# A Nanobody on a Strand and Helix Surface

## The covered surface

The target is a DUF6894 domain-containing protein from the Rhizobium/Agrobacterium group. The face covered by the binder, a nanobody, combines charged and hydrophobic strand residues, a glycine-containing loop and the side of a helix. Structures and binding changes alike are computed, not measured: each change reflects how a structure prediction model rated that variant's interface. Residues are numbered sequentially along each chain.

Target sequence: MTRYFFQIRRGGVTITDEEGDEFDSIDEAHANAIRAVRELLAARIKNGAMILDEHMEIRDETGALVVAVSFHDVIKRHLGR

Starting nanobody: QVQLVETGGGLVQAGGSLRLSCVASGGTSSIYEMGWFRQAPGKERDFVAGINWKSGSTYYQDSVKGRFTISRDNAKNTVYLQMNSLKPEDTAVYYCKAFYYPNEDSIYLDSVWGRGTLVTVSS

Folding the sequences together gives this model.
Amino acid sequence: MTRYFFQIRRGGVTITDEEGDEFDSIDEAHANAIRAVRELLAARIKNGAMILDEHMEIRDETGALVVAVSFHDVIKRHLGR
Amino acid sequence: QVQLVETGGGLVQAGGSLRLSCVASGGTSSIYEMGWFRQAPGKERDFVAGINWKSGSTYYQDSVKGRFTISRDNAKNTVYLQMNSLKPEDTAVYYCKAFYYPNEDSIYLDSVWGRGTLVTVSS
């Protein structure tokens, strides 16, 4: 059980997650981040907004980066082959 | 593929200063964030400071805020840790870490550690 914080970085701007959530493992936190990015991308498409070079960063209580999820990389997985 | 080499460790008296350097090579255009961790004997490796490569945003462990400064030189693929007002409890092996994309089509970040550099602070 570890508290992770999910913040969004778009260039020099960050949208912080001040509350965080607890997960049993980093793998669960990572899967949660991917699901959250998919939801955000769907909303961007629905509203006609651009999908920019953004990352959802998972950080621990000390501020250390643990993993990041690229919005561009997530959408690439849905573009078909 | 990214490789990290730390330098600048040594022996210093309490109250003194040291500057650590970590040079990245191999695929360095893909670096997302770099940082410093430290490990004292018998302890786990603890976060010290991090810097986002593109934005320059910095992060510090509470115990080093105001004493340590992380900075970067993107042209030299180098991150620095300026350590001032050193205390005996800062004695540790200091490791550089990088998060990077392993290739242009990578979906996930990878990470890599340096070999470490020893800092000893005597009282």

In the starting model, the binder's CDR1 residues Tyr32 and Glu33 met the target's Glu57, Arg59 and Leu65. CDR2 lay near the target's Gln7 and Arg9, and CDR3 ran from Leu65 and Val66 across to the helix at Asp73 and Arg77. Framework residue Phe47 packed against the loop at Thr62, Gly63 and Ala64.

## CDR2 and CDR3 across the strands

The first mutant carried leucine in place of Asn52, isoleucine in place of Phe99, histidine in place of Ile107 and methionine in place of Leu109. Asn52 had packed on the target's Arg9, Phe99 on Leu65 and Val66, Ile107 on Asp73 and Arg77, and Leu109 on Ala68. The mutant was predicted to bind much more weakly, and the starting design remained the current lead. The model settled on no reliable placement, so no new contacts can be read. One likely factor is the polar histidine replacing a hydrophobic side chain at 107.

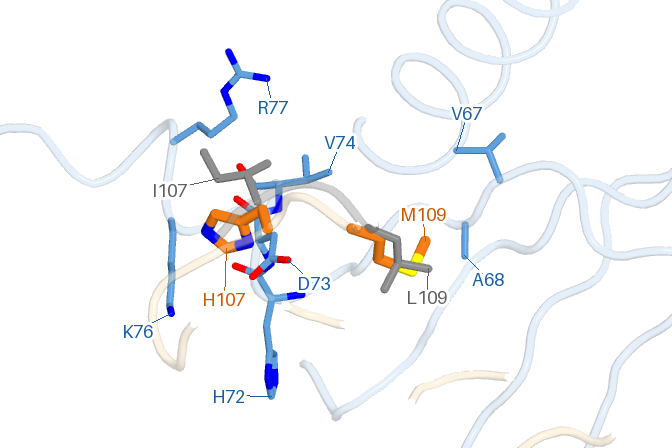
Histidine in place of Ile107 and methionine in place of Leu109, laid onto the earlier design's pose, with old side chains gray, new ones orange and target residues including Ala68, Asp73 and Arg77 blue. Throughout, dashed lines are the polar contacts of just the one model drawn; the description keeps to bonds found in a majority of the models.

The next mutant had aspartate in place of Ser57 and tryptophan in place of Tyr101. Ser57, in CDR2, had hydrogen-bonded to the target's Arg9; Tyr101, in CDR3, to His55. This mutant was predicted to bind more tightly and became the current lead. Asp57 formed a salt bridge with Arg9, while Trp101 packed on His55, Ala68 and Ser70. The opposite charges at Asp57 and Arg9 probably helped, though the two mutations were not separated.

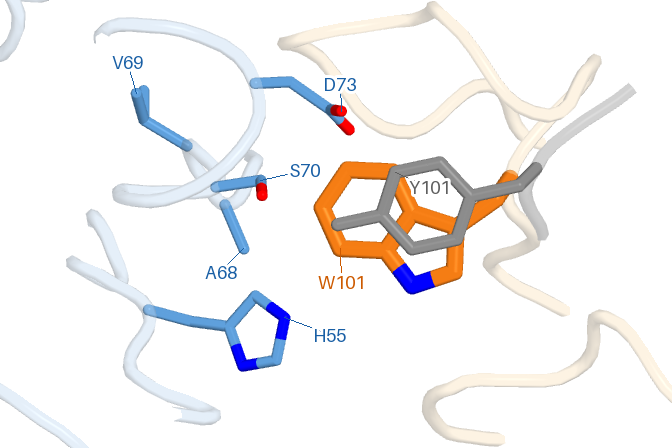
Tryptophan in place of Tyr101, with target residues including His55, Ala68 and Ser70.

## The CDR3 tip beside the helix

Three CDR3 mutations followed: valine in place of Phe99, glutamate in place of Asp105 and arginine in place of Ser106. Phe99 had packed on the target's Leu65 and Val66, Asp105 had formed salt bridges with Lys76 and Arg81, and Ser106 had only grazed Ser70 and Asp73. The prediction was much weaker binding, so the current lead stood. Val99 kept only a marginal touch on Leu65, Glu105 lost its steady contacts, and Arg106 packed on Asp73. Ile107 also lost its backbone hydrogen bond with Ser70. The smaller side chain at 99 was a likely contributor.

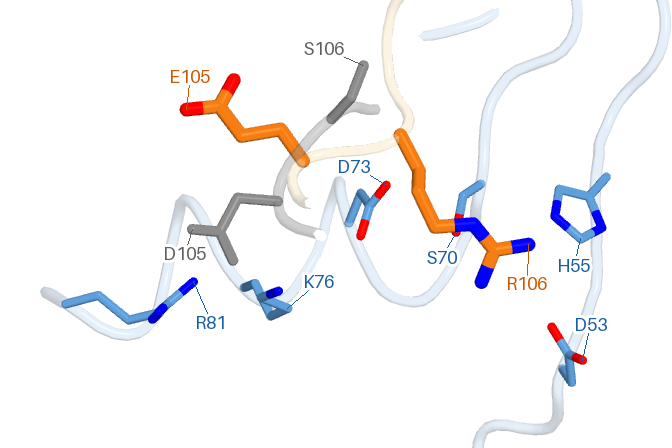
Glutamate in place of Asp105 and arginine in place of Ser106, with target residues including Ser70, Asp73, Lys76 and Arg81.

Another mutant of this loop carried glycine in place of Asn103, aspartate in place of Glu104, glutamate in place of Asp105 and valine in place of Ile107. Asn103 had no steady target contact and Glu104 only a marginal one. Asp105 had its salt bridges with the target's Lys76 and Arg81; Ile107 packed on Asp73, Val74 and Arg77 and shared a backbone hydrogen bond with Ser70. This mutant was predicted to bind more tightly, and it became the current lead. Val107 kept those contacts and added Val69, while the backbone of Glu105 hydrogen-bonded to Arg77. Valine's compact hydrophobic side chain may suit this spot, but no single mutation can be credited. The Asp105 salt bridges, at least, were dispensable here.

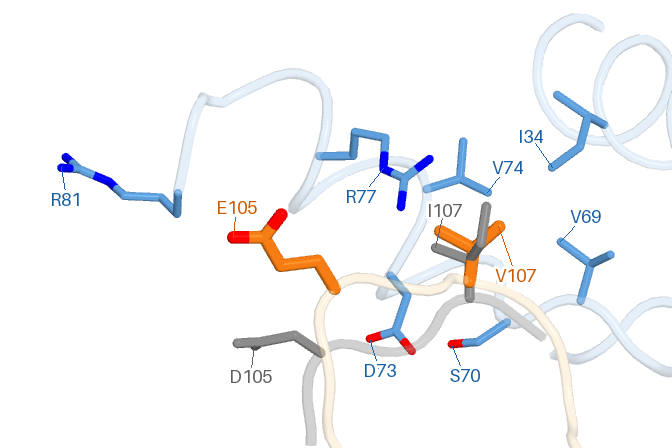
Valine in place of Ile107 and glutamate in place of Asp105, with target residues including Val69, Asp73, Val74 and Arg77.

## CDR1 and CDR2 over the charged strands

Next came aspartate in place of Glu33, histidine in place of Tyr59, aspartate in place of Glu105 and tyrosine in place of Ser106. Glu33 had formed a salt bridge with the target's Arg59 and packed on Leu65, despite lying near the like-charged Glu57. Tyr59 had hydrogen-bonded to Gln7 and Arg9 and packed on Arg59. Glu105 had its backbone bond to Arg77, and Ser106 touched the helix only lightly. The mutant was predicted to bind more weakly, leaving the current lead unchanged. Asp33 kept the salt bridge, and positions 105 and 106 behaved much as before. His59, however, exchanged the bonds to Gln7 and Arg9 for one to Arg59, a likely part of the loss.

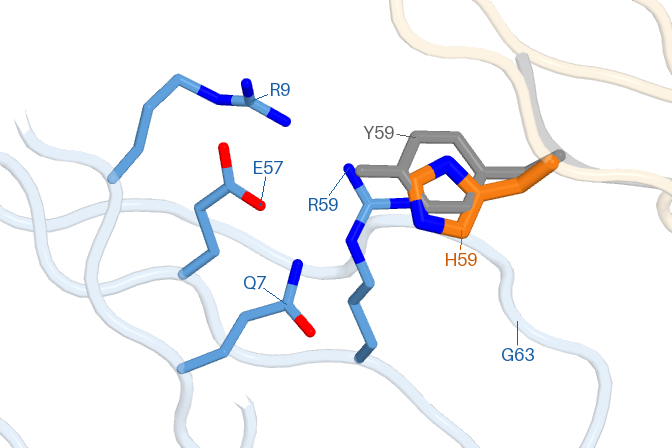
Histidine in place of Tyr59, with target residues including Gln7, Arg9 and Arg59.

The following mutant had leucine in place of Tyr32, glutamate in place of Ser55 and serine in place of Leu109. Tyr32 had packed on the target's His55, Glu57 and Leu65 and hydrogen-bonded to Glu57. Ser55 had hydrogen-bonded to Arg9, and Leu109 had packed on Ala68 while sharing a backbone hydrogen bond with it. Tighter binding was predicted, and this mutant became the current lead. Leu32 now packed on Ala68 alone. Glu55 made a salt bridge with Arg9 and a hydrogen bond to the backbone of Gly12, and Ser109 added a side-chain bond to Ala68's backbone. Glu55's charge, opposite to Arg9's, probably helped, but the three mutations were tested only together.

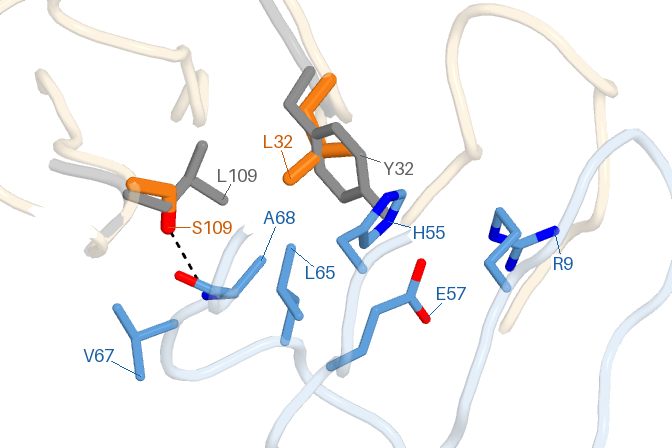
Leucine in place of Tyr32 and serine in place of Leu109, with target residues including His55, Glu57, Leu65 and Ala68.

## The loops read together

The next mutant combined tyrosine in place of Leu32, phenylalanine in place of Tyr59, glycine in place of Glu105 and proline in place of Val107. Leu32 had packed on the target's Ala68, Tyr59 had bonded to Gln7 and Arg9, and Glu105 had barely met Arg77. Val107 had packed on Val69, Asp73, Val74 and Arg77. Much weaker binding was predicted, and the current lead was kept. No dependable pose emerged. Phenylalanine lacks tyrosine's hydroxyl, so losing the hydrogen bonds at 59 is a plausible factor.

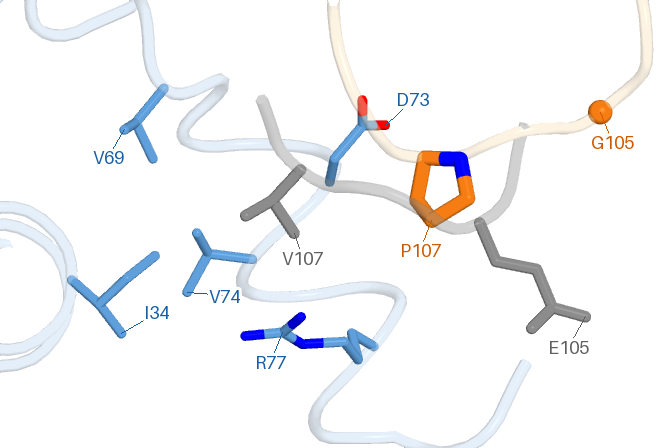
Proline in place of Val107 and glycine in place of Glu105, laid onto the earlier design's pose, with target residues including Val69, Asp73 and Arg77.

Three CDR3 positions then changed: methionine in place of Phe99, serine in place of Trp101 and valine in place of Ser109. Phe99 had covered the target's Leu65 and Val66, and Trp101 had packed on His55, Ala68, Val69 and Ser70. Ser109 had bonded to Ala68 through both backbone and side chain. The mutant was predicted to bind much more weakly; the current lead stayed. Its contacts could not be resolved. Serine is far too small to replace tryptophan's broad aromatic surface, which may explain part of the drop.

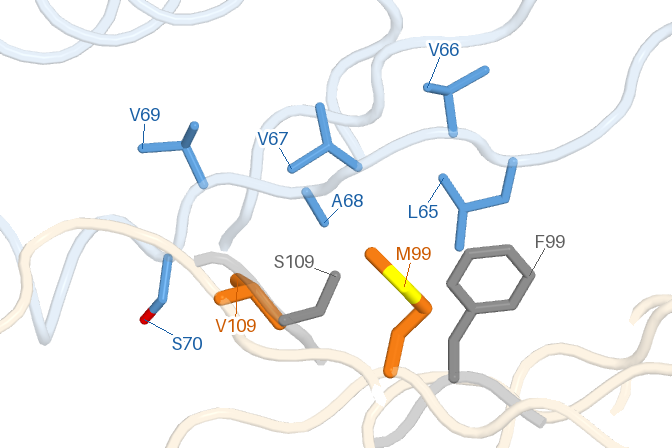
Valine in place of Ser109 and methionine in place of Phe99, with target residues including Leu65, Val66 and Ala68.

A further mutant had methionine in place of Leu32, leucine in place of Asp57, aspartate in place of Trp101 and tyrosine in place of Ser106. Leu32 had packed on the target's Ala68, Asp57 had paired with Arg9, Trp101 had spanned His55 to Ser70, and Ser106 had brushed Asp73. Again, predicted binding was much weaker and the current lead survived. The binder's placement was uncertain. Neutral leucine cannot replace Asp57's salt bridge, a probable cost.

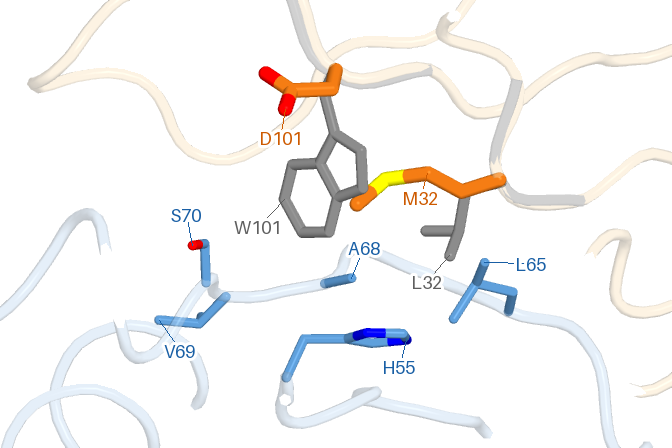
Aspartate in place of Trp101 and methionine in place of Leu32, laid onto the earlier design's pose, with target residues including His55, Leu65 and Ala68.

## Aromatic and charged anchors

A double mutant placed phenylalanine in place of both Leu32 and Tyr59. Leu32 had packed on the target's Ala68; Tyr59 had bonded to Gln7 and Arg9 and packed on Arg59. It was predicted to bind much more weakly, so the current lead held. No trustworthy contacts were available. The missing hydroxyl at 59 again offers a likely reason, though the change at 32 cannot be excluded.

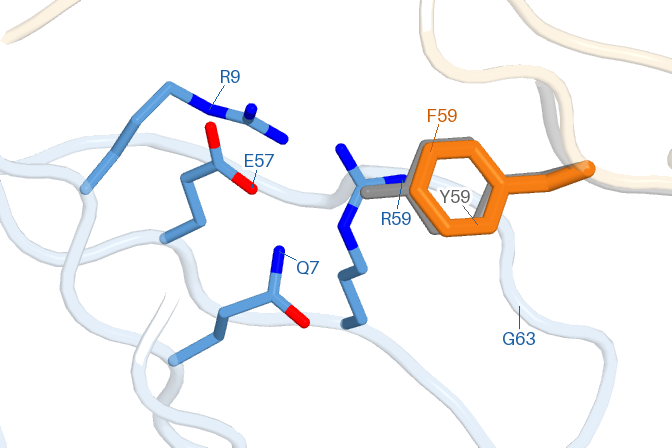
Phenylalanine in place of Tyr59, laid onto the earlier design's pose, with target residues including Gln7, Arg9 and Arg59.

Next were tyrosine in place of Leu32, alanine in place of Glu33, methionine in place of Tyr59 and isoleucine in place of Val107. The old residues had packed on the target's Ala68 (Leu32), paired with Arg59 (Glu33), bonded to Gln7 and Arg9 (Tyr59), and packed along Val69 and the helix (Val107). Predicted binding fell sharply, and the current lead was retained. The interface could not be read. Uncharged alanine cannot form Glu33's salt bridge, which probably mattered.

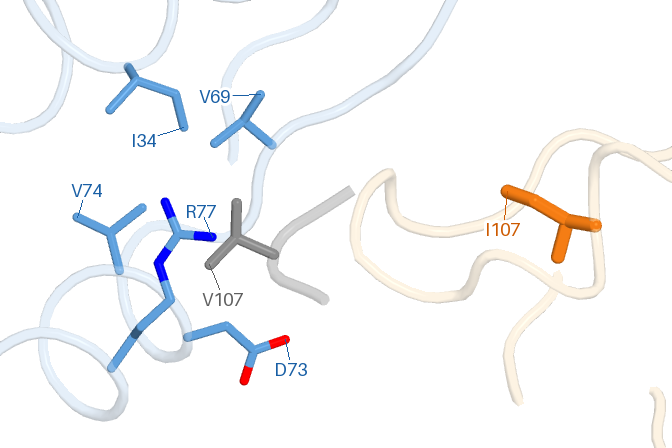
Isoleucine in place of Val107, laid onto the earlier design's pose, with target residues including Val69, Val74 and Arg77.

Another CDR3 mutant carried methionine in place of Phe99, methionine in place of Tyr108 and tyrosine in place of Ser109. Phe99 had packed on the target's Leu65 and Val66, Tyr108 on His30, Ile34, Val67 and Val69, and Ser109 had bonded to Ala68. This mutant was predicted to bind much more weakly and did not displace the current lead. The model gave no clear arrangement. Losing two aromatic rings at 99 and 108 may have removed valuable packing.

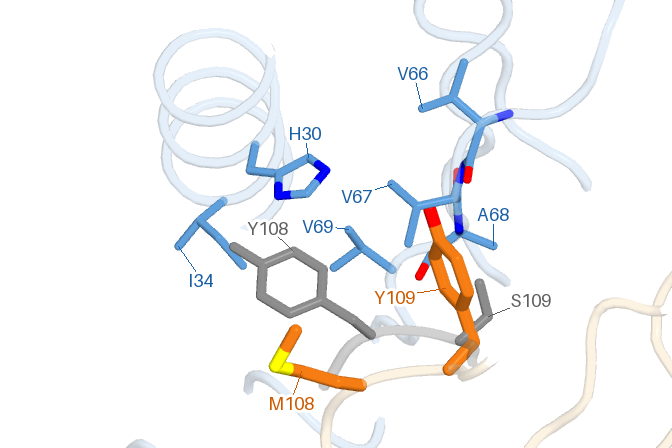
Methionine in place of Tyr108 and tyrosine in place of Ser109, laid onto the earlier design's pose, with target residues including His30, Ile34 and Ala68.

The next pair was isoleucine in place of Phe99 and arginine in place of Trp101. Phe99 had covered the target's Leu65 and Val66; Trp101 had covered His55, Ala68, Val69 and Ser70. Much weaker binding was predicted, with the current lead unchanged. New contacts remained unresolved. Arginine's charge is probably a poor substitute for an aromatic surface beside Ala68 and Val69.

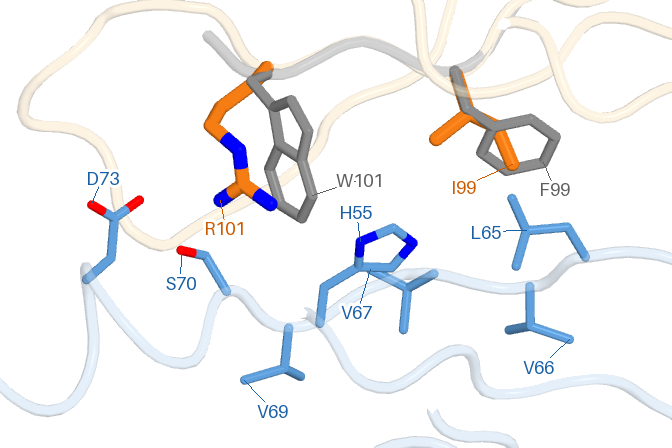
Arginine in place of Trp101 and isoleucine in place of Phe99, laid onto the earlier design's pose, with target residues including His55, Leu65 and Val66.

In CDR2, threonine then stood in place of Asp57 and glutamate in place of Tyr59. Asp57 had paired with the target's Arg9, while Tyr59 had bonded to Gln7 and Arg9 and packed on Arg59. The mutant was predicted to bind much more weakly, and the current lead remained. No firm pose was found. Loss of Asp57's charge is a likely contributor, since threonine is neutral.

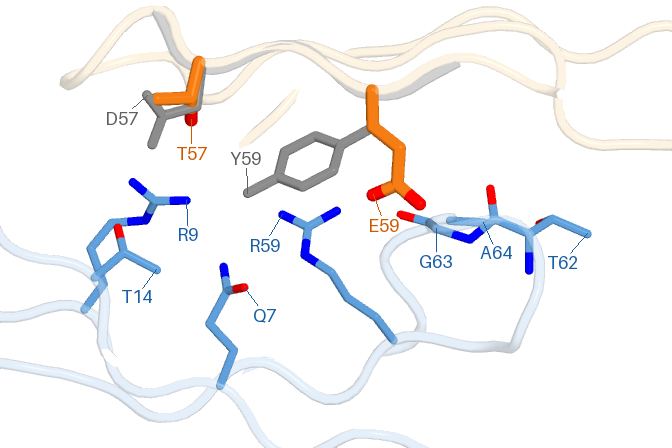
Glutamate in place of Tyr59 and threonine in place of Asp57, laid onto the earlier design's pose, with target residues including Gln7, Arg9 and Arg59.

## From Ala68 to the helix

Four mutations came next: tyrosine in place of Leu32, aspartate in place of Glu33, isoleucine in place of Val107 and tryptophan in place of Tyr108. Leu32 had packed on the target's Ala68, Glu33 had paired with Arg59, Val107 had lined Val69 and the helix, and Tyr108 had packed on His30, Ile34, Val67 and Val69. Predicted binding was much weaker; the current lead stood. With no reliable pose, the contacts do not explain why such modest substitutions failed together.

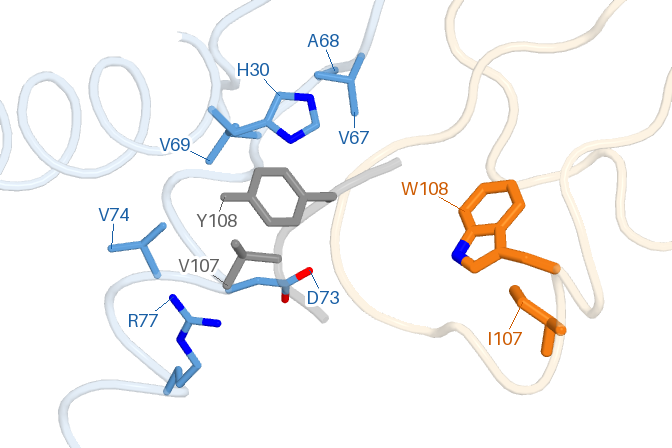
Isoleucine in place of Val107 and tryptophan in place of Tyr108, laid onto the earlier design's pose, with target residues including His30, Val69 and Val74.

Phenylalanine in place of Leu32 was then joined by aspartate in place of Ser109. Both old residues had met the target's Ala68, Leu32 by packing and Ser109 also by hydrogen bonds. The pair was predicted to bind much more weakly, and the current lead was kept. Its contacts were indeterminate. A charged aspartate near Ala68 was probably unfavorable.

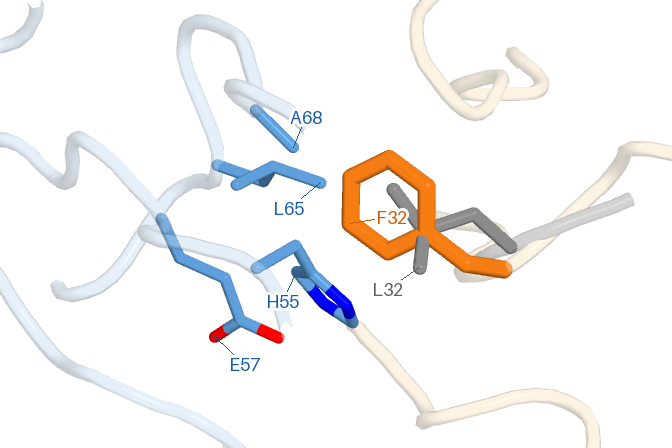
Phenylalanine in place of Leu32, laid onto the earlier design's pose, with target residues His55, Glu57, Leu65 and Ala68.

Another mutant had aspartate in place of Asn52, methionine in place of Phe99, tyrosine in place of Ser106 and methionine in place of Tyr108. Asn52 had packed on the target's Arg9, Phe99 on Leu65 and Val66, and Tyr108 on His30, Ile34, Val67 and Val69; Ser106 had only brushed Asp73. Much weaker binding was predicted, and the current lead persisted. The model offered no secure placement. Loss of the rings at 99 and 108 is again a plausible cause.

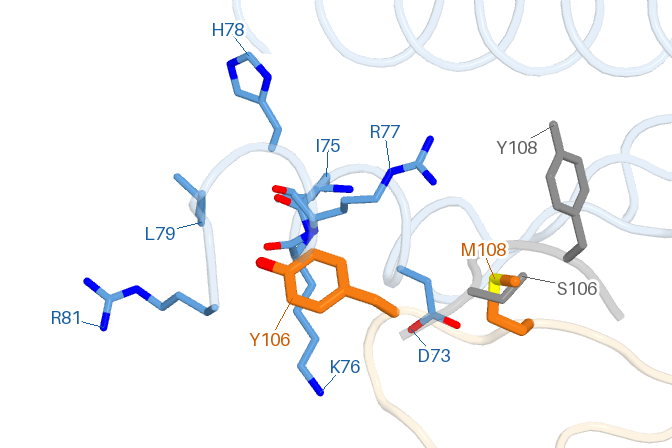
Methionine in place of Tyr108 and tyrosine in place of Ser106, laid onto the earlier design's pose, with target residues including Asp73, Lys76 and Arg77.

The last mutant carried serine in place of Glu55, leucine in place of Phe99 and proline in place of Val107. Glu55 had paired with the target's Arg9 and bonded to Gly12's backbone, Phe99 had packed on Leu65 and Val66, and Val107 had packed on Val69, Asp73, Val74 and Arg77. It was predicted to bind more weakly, so the current lead remained. Here the pose was clear: Ser55 kept only a hydrogen bond to Arg9, Leu99 lost Val66, and Pro107 lost Val69 and Arg77 but retained its backbone bond with Ser70. Reduced contact across these positions probably outweighed Leu32's new packing on Leu65.

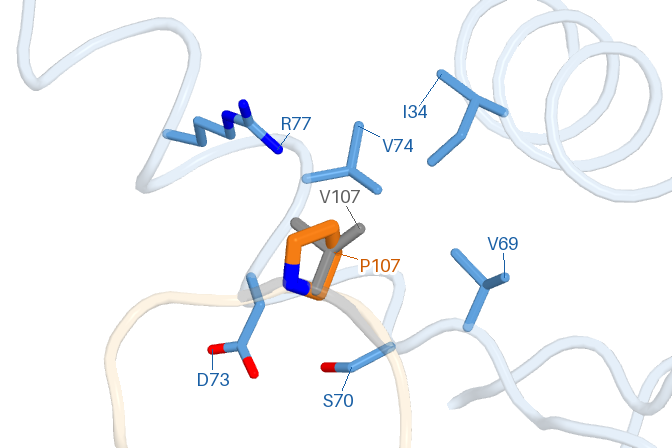
Proline in place of Val107, with target residues including Val69, Ser70, Asp73 and Arg77.

The best design overall was therefore the mutant that introduced Leu32, Glu55 and Ser109, together with the mutations it had inherited. It was predicted to bind much more tightly than the starting nanobody.

Final nanobody: QVQLVETGGGLVQAGGSLRLSCVASGGTSSILEMGWFRQAPGKERDFVAGINWKEGDTYYQDSVKGRFTISRDNAKNTVYLQMNSLKPEDTAVYYCKAFYWPGDESVYSDSVWGRGTLVTVSS

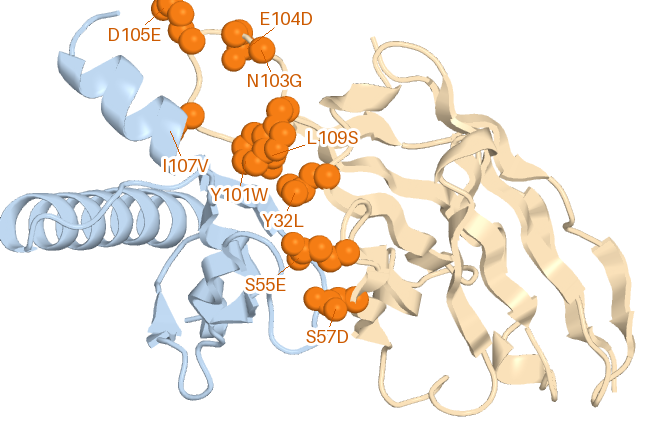
The whole final complex, with the target pale blue, the binder pale orange and the side chains that differ from the start shown as orange spheres.

## What this target wants from a binder

The predictions favor acidic side chains facing the target's arginines: Asp57 and Glu55 toward Arg9, and Glu33 toward Arg59. Neutral replacements at these positions appeared only in weaker mutants, and even aspartate at 33 never accompanied a gain. At 59, tyrosine is favored for joining hydrogen bonds to Gln7 and Arg9 with packing on Arg59; histidine, phenylalanine, methionine and glutamate all coincided with losses.

In CDR3, the predictions favor aromatic residues: Phe99 over Leu65 and Val66, Trp101 from His55 to Ser70, and Tyr108 over His30, Ile34, Val67 and Val69. Smaller, nonaromatic or charged replacements are best avoided at 99 and 101. At 108, methionine and even tryptophan appeared only in weaker mutants. Position 107 favors a compact hydrophobic residue, with valine in the best design; histidine and proline fared poorly there.

Near Ala68, leucine at 32 and serine at 109 belong to the best design, but tyrosine and leucine also served there in earlier leads, so these preferences are less certain. Asn52 and Phe47 are sensible to keep: changes at 52 never accompanied a gain, and 47 was never tested. Position 105 looks more tolerant, since its salt bridges were lost in a mutant predicted to bind more tightly. Because every mutant combined several mutations, these are preferences to test singly, not settled rules.